# Engineering a nanobody against a Vibrionaceae phage tail protein

The starting design is a 113-residue nanobody that lies across several strands and adjoining loops of its target, a phage tail protein from Vibrionaceae. All three complementarity-determining regions (CDRs) and part of the framework make contact.

Target sequence: MEIFEIKLGNSIGPVKLGMTETEVNNVIGAPDCIYGHRHHFLDGLMVDFDNEGRVEFIEAAASELFSTTLLGFDVHRTLATNVLERIQLEGNYDHSDPELGYSYVFKELQLSFWRPTLPDLEEGERLYFQSVAIAAEGYFE

Starting nanobody sequence: DVQLQASGGGSVQAGGSLRLSCVASQNISQFYQMGWYRQVPGSQRERVALIYNWDTYLAGSVEGRFTISRDNAKNSIYLQMNNLKPEDSAVYYCRAKGRKTYWGQGTQVTVSS

Predicted starting complex, target first:
Amino acid sequence: MEIFEIKLGNSIGPVKLGMTETEVNNVIGAPDCIYGHRHHFLDGLMVDFDNEGRVEFIEAAASELFSTTLLGFDVHRTLATNVLERIQLEGNYDHSDPELGYSYVFKELQLSFWRPTLPDLEEGERLYFQSVAIAAEGYFE
Amino acid sequence: DVQLQASGGGSVQAGGSLRLSCVASQNISQFYQMGWYRQVPGSQRERVALIYNWDTYLAGSVEGRFTISRDNAKNSIYLQMNNLKPEDSAVYYCRAKGRKTYWGQGTQVTVSS
């Protein structure tokens, strides 16, 4: 299983912010599919390009083909509350976001965490984030 | 710049139905997230329904009663609201996210008991 380290403001695994489509394809191969402006790779890596054809947004979902680490821990297999506690030592998330609970956006870090539904405390489900993303400076406003 | 125009709100008795529409000024294929949110005065907006890439998600409180859909040919998304309850009363906003995030103006839904 490949390990994709998040380097804040820079990259997730081999894909770096600012790469062209050709450069991305050279490092991880051709996309599995394209949905709108979003190229999908490796059953869970999504890459968006700006109007100049440069990577501006990288999102990593939980995948069987790779794991995603930040600050030494697996972001999809660490409890969301623990992820938030650890990252809040580095910056603050936006408390005014209408998606709060589903999404936690750390604007100063250009980093976000996301899950499709709120946790189900009765069944203990959805206690983990499903995806993490980094973006070019100014993307998260 | 993209503009979203929400419509279809109104007053209805409990148990009734409404269909909200949100029309975008540009092709909606550019958005990987589109959804509906609602807000009552004094509270934060809450998600009601979301289309994220190929998948749809509904808030637990509306599951089984509401359906979200999209029509790329009409640059529109819809919220079909069935079996409406007084607690569904709110201003409903559509949201689209691609390169940037855009919000509609909102449309009032009022459900009387």
């Amino acid at each position: 299983m490949e390990i994709f380290e998040i380097k804040l403001g820079n990259s997730i695994g081999p894909v770096k912010l600012g790469m062209t489509e050709t450069e991305v394809n050279n490092v991880i191969g051709a996309p599995d599919c394209i949905y709108g402006h979003r190229h999908h790779f490796l059953d869970g890596l999504m890459v968006d390009f700006d109007n100049e054809g440069r990577v501006e947004f990288i999102e990593a979902a939980a995948s069987e083909l790779f794991s995603t680490t930040l600050l030494g821990f697996d972001v999809h297999r660490t409890l969301a509350t623990n992820v938030l506690e650890r990252i809040q030592l580095e910056g603050n998330y936006d408390h005014s976001d209408p998606e709060l609970g589903y999404s936690y956006v750390f604007k100063e870090l250009q980093l976000s965490f996301w899950r499709p539904t709120l946790p189900d405390l009765e069944e203990g489900e959805r206690l983990y984030f499903q995806s993490v993303a980094i973006a070019a400076e100014g993307y998260f406003e | 710049d993209v503009q979203l125009q929400a419509s279809g709100g109104g007053s209805v008795q409990a148990g009734g139905s409404l269909r909200l529409s949100c029309v975008a000024s540009q092709n909606i294929s550019q958005f990987y997230q589109m959804g509906w949110y609602r807000q009552v005065p004094g509270s934060q907006r809450e998600r009601v329904a979301l289309i994220y890439n190929w998948d749809t998600y509904l808030a637990g409180s509306v599951e089984g009663r509401f359906t979200i859909s999209r029509d790329n040919a009409k640059n529109s998304i819809y919220l079909q609201m069935n079996n409406l309850k007084p607690e569904d009363s709110a201003v409903y906003y559509c949201r689209a996210k691609g390169r940037k995030t855009y919000w509609g103006q909102g449309t009032q839904v009022t459900v009387s008991s």

Residues are numbered sequentially along each chain, not by an antibody scheme. In CDR2, binder Leu50 and Tyr52 rest against target Trp114, and Tyr52 also hydrogen-bonds to target Glu59. Binder Trp54 meets target Tyr35, and binder Tyr57 covers target Pro116. CDR1 lays Tyr32 against target Arg38, while CDR3 pairs Arg99 with target Glu56. From the framework, Tyr37 and Arg47 engage target Glu99, and Arg70 hydrogen-bonds to target Tyr35.

Every structure and every effect on binding described here comes from computation, not from measurement. Each variant is built on the running best, initially the starting design, and is compared with it.

## The CDR3 edge and the CDR1 contact with target Arg38

The variant p.Lys97Leu + p.Arg99Trp is computed to be strongly unfavorable. Binder Lys97 has no stable partner in the starting design, but Arg99 forms a salt bridge with target Glu56, touches target Asp50 and hydrogen-bonds to the backbone of target Phe49. After the swaps, the nanobody cannot be placed reliably on the target. Two hydrophobic side chains may be a poor substitute for positive charges near this acidic patch, although their effects cannot be separated.

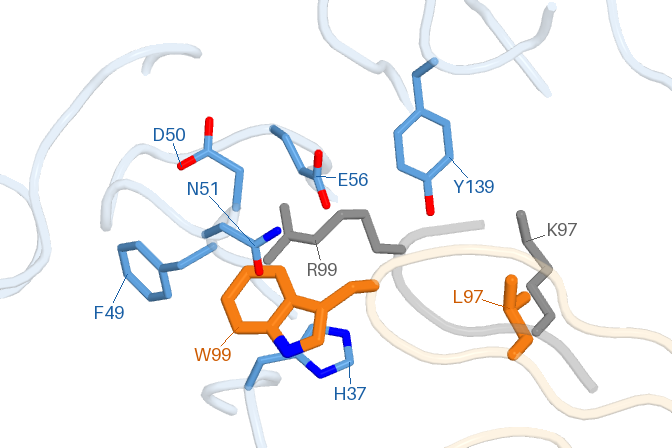
The p.Lys97Leu + p.Arg99Trp swaps near target Phe49, Asp50, Glu56 and Tyr139, with old side chains in gray, new ones in orange and target residues in blue. These views use one predicted model apiece and draw its polar contacts as dashes; the discussion ignores those that don't recur across predictions.

The pair p.Tyr32Phe + p.Arg99Ser is predicted to be tolerated, with no clear gain, so the starting design stays. Binder Phe32 keeps the contact with target Arg38 without a hydroxyl group. Binder Ser99 gives up the salt bridge and only grazes target Glu56 and Tyr139. Unless one swap compensates for the other, that salt bridge appears dispensable.

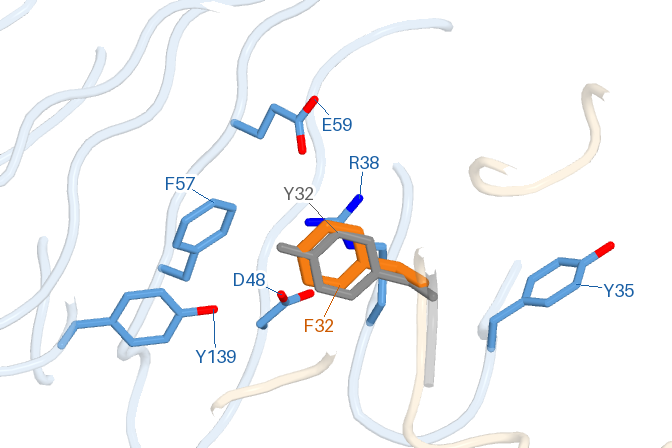
The p.Tyr32Phe swap, shown with target Tyr35, Arg38, Phe57 and Glu59.

With p.Tyr32Asn + p.Tyr57Lys, predicted affinity is much lower. The original binder rings lie against target Arg38 and Pro116, respectively, and the variant yields no dependable model from which to read new contacts. A small amide and a flexible cation both lack a broad aromatic face. Lost packing is therefore a plausible cause, but it cannot be assigned to one position.

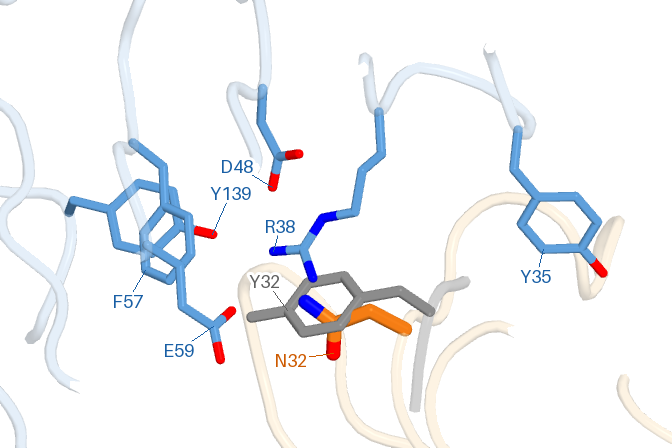
The p.Tyr32Asn swap beside target Tyr35, Arg38, Asp48 and Phe57.

## CDR2 and the surface around target Trp114

The single swap p.Tyr52Asn is predicted to be damaging. Binder Tyr52 does two jobs, setting its ring against target Trp114 and hydrogen-bonding to target Glu59. With asparagine, the binding arrangement becomes uncertain. An amide can also form hydrogen bonds, but this one is probably too short to serve both partners.

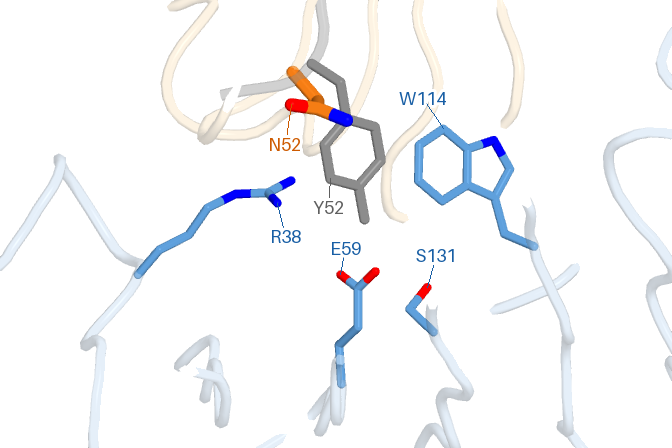
The p.Tyr52Asn swap among target Arg38, Glu59, Trp114 and Ser131.

The combination p.Gln30Leu + p.Tyr57Leu is computed to be unfavorable. Binder Leu30 reaches target His37, whereas glutamine has no lasting contact, and binder Leu57 touches target Trp114 as well as the original partner, Pro116. Other contacts appear, including a salt bridge from binder Arg95 to target Asp97, while binder Arg99 leaves target Asp50. These changes do not readily explain the result, and they show that added contacts need not improve a design.

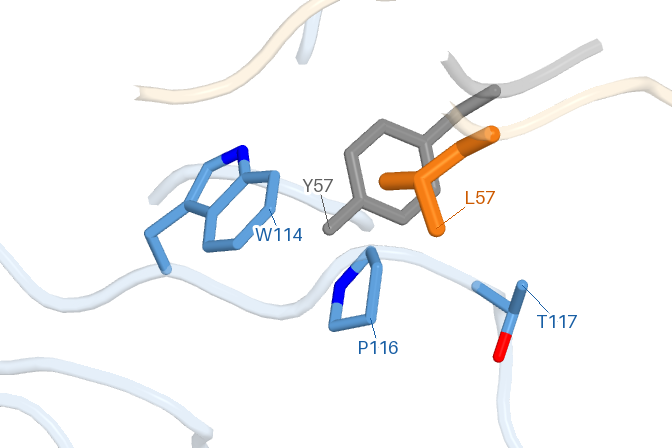
The p.Tyr57Leu swap next to target Trp114, Pro116 and Thr117.

For p.Tyr52Ser + p.Tyr57Phe, predicted affinity is far lower. No trustworthy complex emerges, so the explanation rests on the old contacts. Serine at binder position 52 seems too small to span target Glu59 and Trp114, which agrees with the asparagine result. Phenylalanine at position 57 retains a ring that could cover target Pro116, but its missing hydroxyl may also matter.

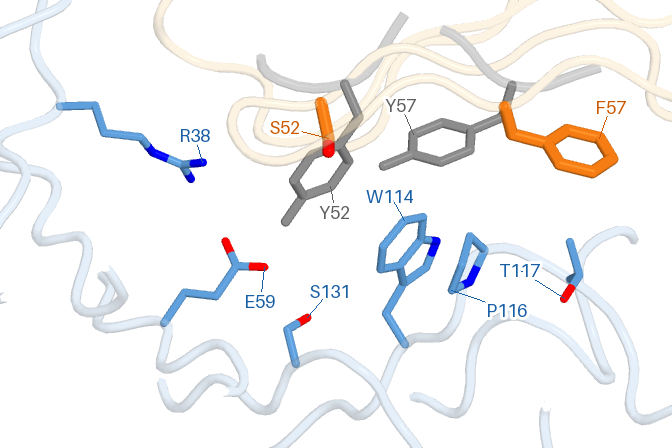
The p.Tyr52Ser + p.Tyr57Phe swaps, shown with target Glu59, Trp114, Pro116 and Ser131.

The variant p.Phe31Trp + p.Tyr52Val is predicted to be damaging. Binder Phe31 only brushes target Tyr35, and the larger tryptophan finds no consistent partner. Binder Val52 still touches target Trp114 but has no polar side-chain group to offer target Glu59. This suggests that hydrophobic contact alone is insufficient at position 52, although the swap at 31 may share the cost.

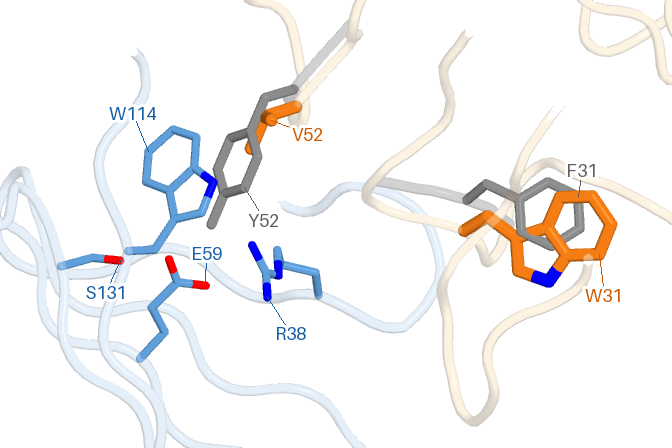
The p.Phe31Trp + p.Tyr52Val swaps, drawn with target Arg38, Glu59, Trp114 and Ser131.

Combining p.Tyr32Phe + p.Leu50Gly is computed to be unfavorable. Binder Phe32 keeps target Arg38 and adds target Phe57, while glycine at position 50 abandons the leucine's contact with target Trp114. New contacts from binder Tyr52 to target Ser131 and from binder Arg99 to target Tyr139 do not offset the change. Because Phe32 is tolerated in an earlier pair, glycine is the likelier cause, perhaps through lost hydrophobic surface or a looser backbone. The starting design remains the running best.

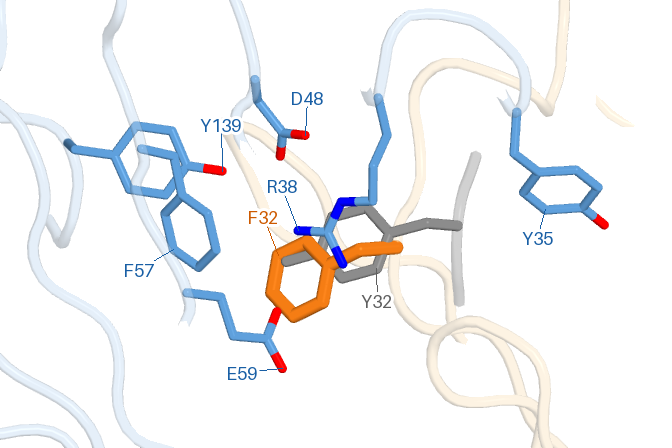
The p.Tyr32Phe swap in the setting of target Arg38, Asp48, Phe57 and Tyr139.

## The loops facing target Tyr35, His40 and Tyr139

The variant p.Asn53Asp + p.Gly98Ala is computed to be strongly favorable and becomes the running best. Binder Asn53 only skims target Arg38 and His40, whereas Asp53 settles against His40. Binder Ala98 loses the backbone hydrogen bond that glycine makes to target Tyr139. Elsewhere, binder Arg47 gains a backbone hydrogen bond with target Tyr102, binder Tyr57 gains a hydrogen bond to target Gln130, and binder Arg99 leaves target Asp50.

A carboxylate plausibly suits a neighborhood of arginine and histidine, and alanine may steady CDR3 by restricting its backbone. Neither swap is tested alone, so the credit belongs to the pair, and both are carried forward.

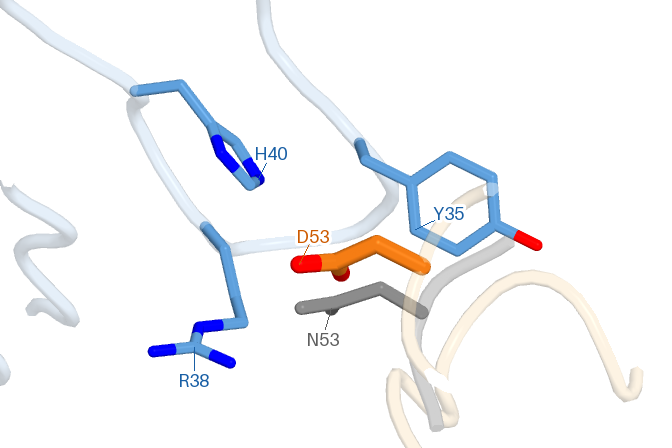
The p.Asn53Asp swap beside target Tyr35, Arg38 and His40.

On this new background, predicted affinity is lower with p.Phe31Tyr + p.Ala98Pro. Binder Tyr31 stays at the fringe of target Tyr35, as phenylalanine does, and binder Pro98 makes a glancing contact with target Tyr139 that alanine lacks. Farther away, binder Arg47 loses its salt bridge to target Glu99 and its backbone hydrogen bond with target Tyr102, and binder Leu50 parts from target Trp114. Proline might reshape CDR3 and shift the nanobody, but the contacts do not establish a cause.

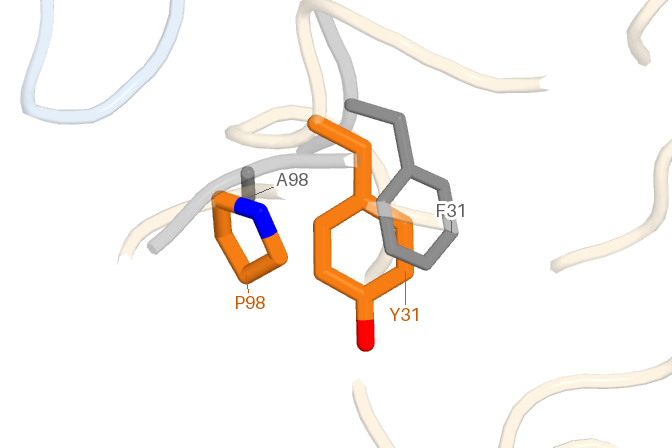
The p.Phe31Tyr + p.Ala98Pro swaps, with no target residue near enough to be drawn.

The single swap p.Tyr32Pro is predicted to be advantageous and joins the running best. Binder Pro32 retains the contact with target Arg38, so an aromatic ring is not required here. Binder Ser29 now meets target Tyr35, binder Asp53 meets target Arg38, and binder Tyr57 reaches target Trp114. The compact, rigid proline may shape CDR1 so that its neighbors sit closer to the target. The Arg47 and Leu50 contacts lost in the preceding variant disappear here too, which indicates that a design can improve without them.

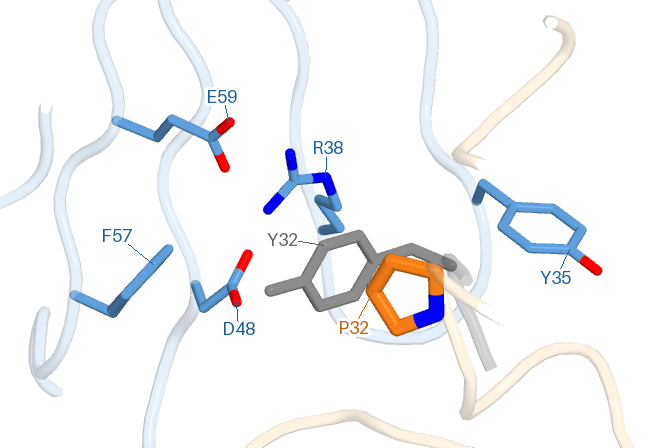
The p.Tyr32Pro swap, shown with target Tyr35, Arg38, Phe57 and Glu59.

The pair p.Tyr57Lys + p.Arg99Lys is predicted to be severely damaging. In the running best, binder Tyr57 lies across target Trp114 and Pro116, while binder Arg99 engages target Glu56, Tyr139 and the backbone of Gly138. The variant has no reliable docked arrangement. Lysine preserves the charge at position 99, where even serine is tolerated in an earlier pair, and both variants containing Lys57 fare very poorly. Suspicion thus falls on replacing a ring with a charge over a largely nonpolar patch, although that swap is not isolated.

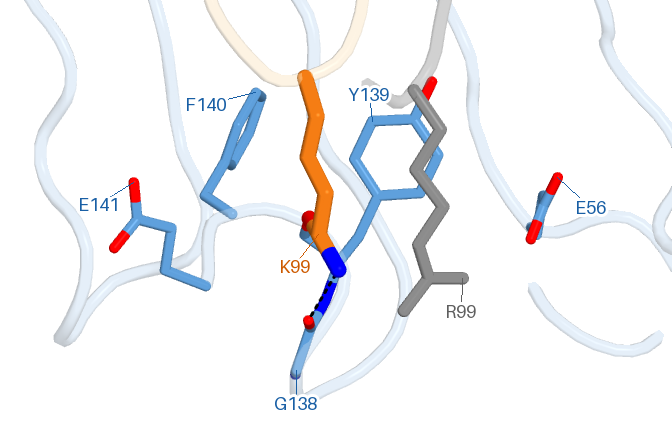
The p.Arg99Lys swap near target Glu56, Gly138, Tyr139 and Glu141.

With p.Ser29Arg + p.Trp54Phe, predicted affinity is higher, and both swaps enter the running best. The direct partners do not change: binder position 29 touches target Tyr35, and position 54 touches target Cys33, Tyr35 and His40. Framework Asn72 of the binder gains a close contact with target Tyr35. Arginine may offer that tyrosine more surface, or the smaller phenyl ring may allow a snugger fit, but the two contributions cannot be distinguished.

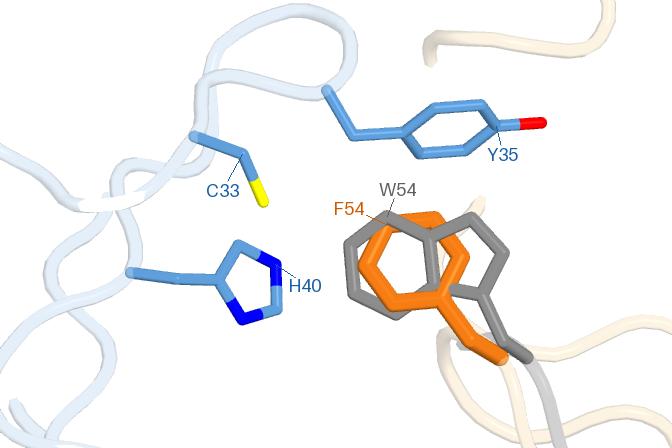
The p.Trp54Phe swap against target Cys33, Tyr35 and His40.

## Binder position 52 and target Glu59

The swap p.Tyr52Lys is computed to be roughly neutral and is not carried forward. Binder Lys52 replaces the tyrosine's hydrogen bond to target Glu59 with a salt bridge and still lies along target Trp114. However, its positive charge sits near target Arg38. Binder Asp53 also loses its packing against that arginine, and binder Tyr57 loses its hydrogen bond to target Gln130. The gains and costs appear to cancel.

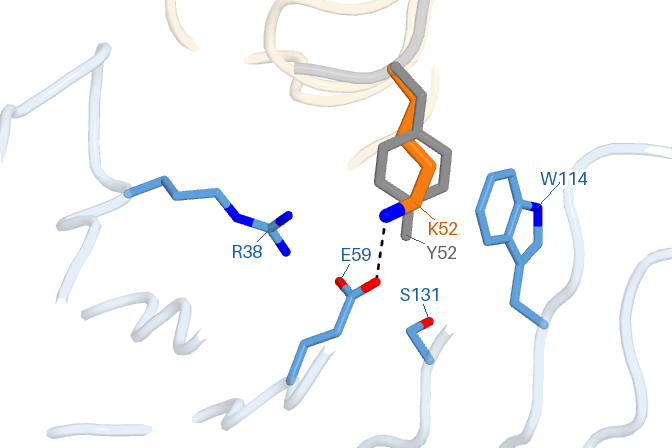
The p.Tyr52Lys swap among target Arg38, Glu59, Trp114 and Ser131.

For p.Arg29Thr + p.Tyr52Arg, predicted affinity is essentially unchanged, and the running best stays as it is. Binder Thr29 maintains the contact with target Tyr35. Binder Arg52 keeps target Trp114, forms a salt bridge with target Glu59 and hydrogen-bonds to target Ser131. Against this, binder Asp53 loses its packing with target Arg38 and lies near the like charge of target Glu59. As with lysine, a long side chain with a polar tip seems able to stand in for tyrosine without surpassing it.

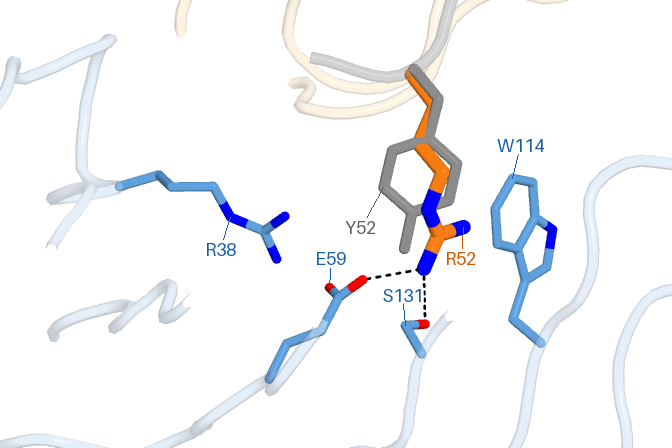
The p.Tyr52Arg swap, drawn with target Arg38, Glu59, Trp114 and Ser131.

## The interface as a whole

The best design overall carries p.Ser29Arg + p.Tyr32Pro + p.Asn53Asp + p.Trp54Phe + p.Gly98Ala. Its predicted affinity is much higher than that of the starting design, and its interface is modelled with confidence.

Final nanobody sequence: DVQLQASGGGSVQAGGSLRLSCVASQNIRQFPQMGWYRQVPGSQRERVALIYDFDTYLAGSVEGRFTISRDNAKNSIYLQMNNLKPEDSAVYYCRAKARKTYWGQGTQVTVSS

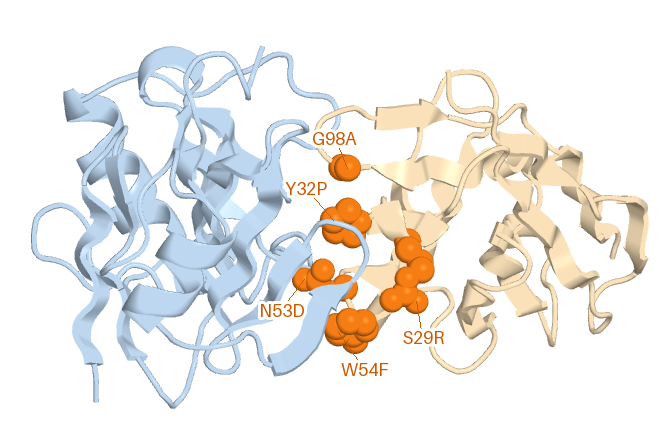
The whole final complex, with the target in pale blue, the binder in pale orange and the side chains that differ from the start as orange spheres.

The predictions favor an interface centered on CDR2. Binder position 52 calls for a long side chain that can lie against target Trp114 and donate a hydrogen bond to target Glu59: tyrosine serves, and lysine or arginine is tolerated. Tyrosine is preferred at binder position 57, where it covers target Trp114 and Pro116 and hydrogen-bonds to Gln130, although every replacement there comes with a second swap.

Around target Tyr35, Arg38 and His40, the predictions favor a compact proline at binder position 32. They also favor an acidic Asp53, introduced together with Ala98, and an aromatic Phe54, introduced together with Arg29. Supporting contacts, untested by swaps, run from binder Arg70 and Asn72 to target Tyr35, from binder Tyr37 and Arg95 to target Glu99, and from binder Arg47 to target Tyr102 and Pro116. Binder Arg99 pairs with target Glu56 but seems less essential.

On the same computed evidence, the binder changes to avoid are short side chains at position 52, lysine at 57, glycine at 50, the combination of Tyr31 with Pro98, and paired hydrophobic replacements at 97 and 99. Extra salt bridges are predicted to bring little when they also crowd like charges together or disturb neighboring contacts.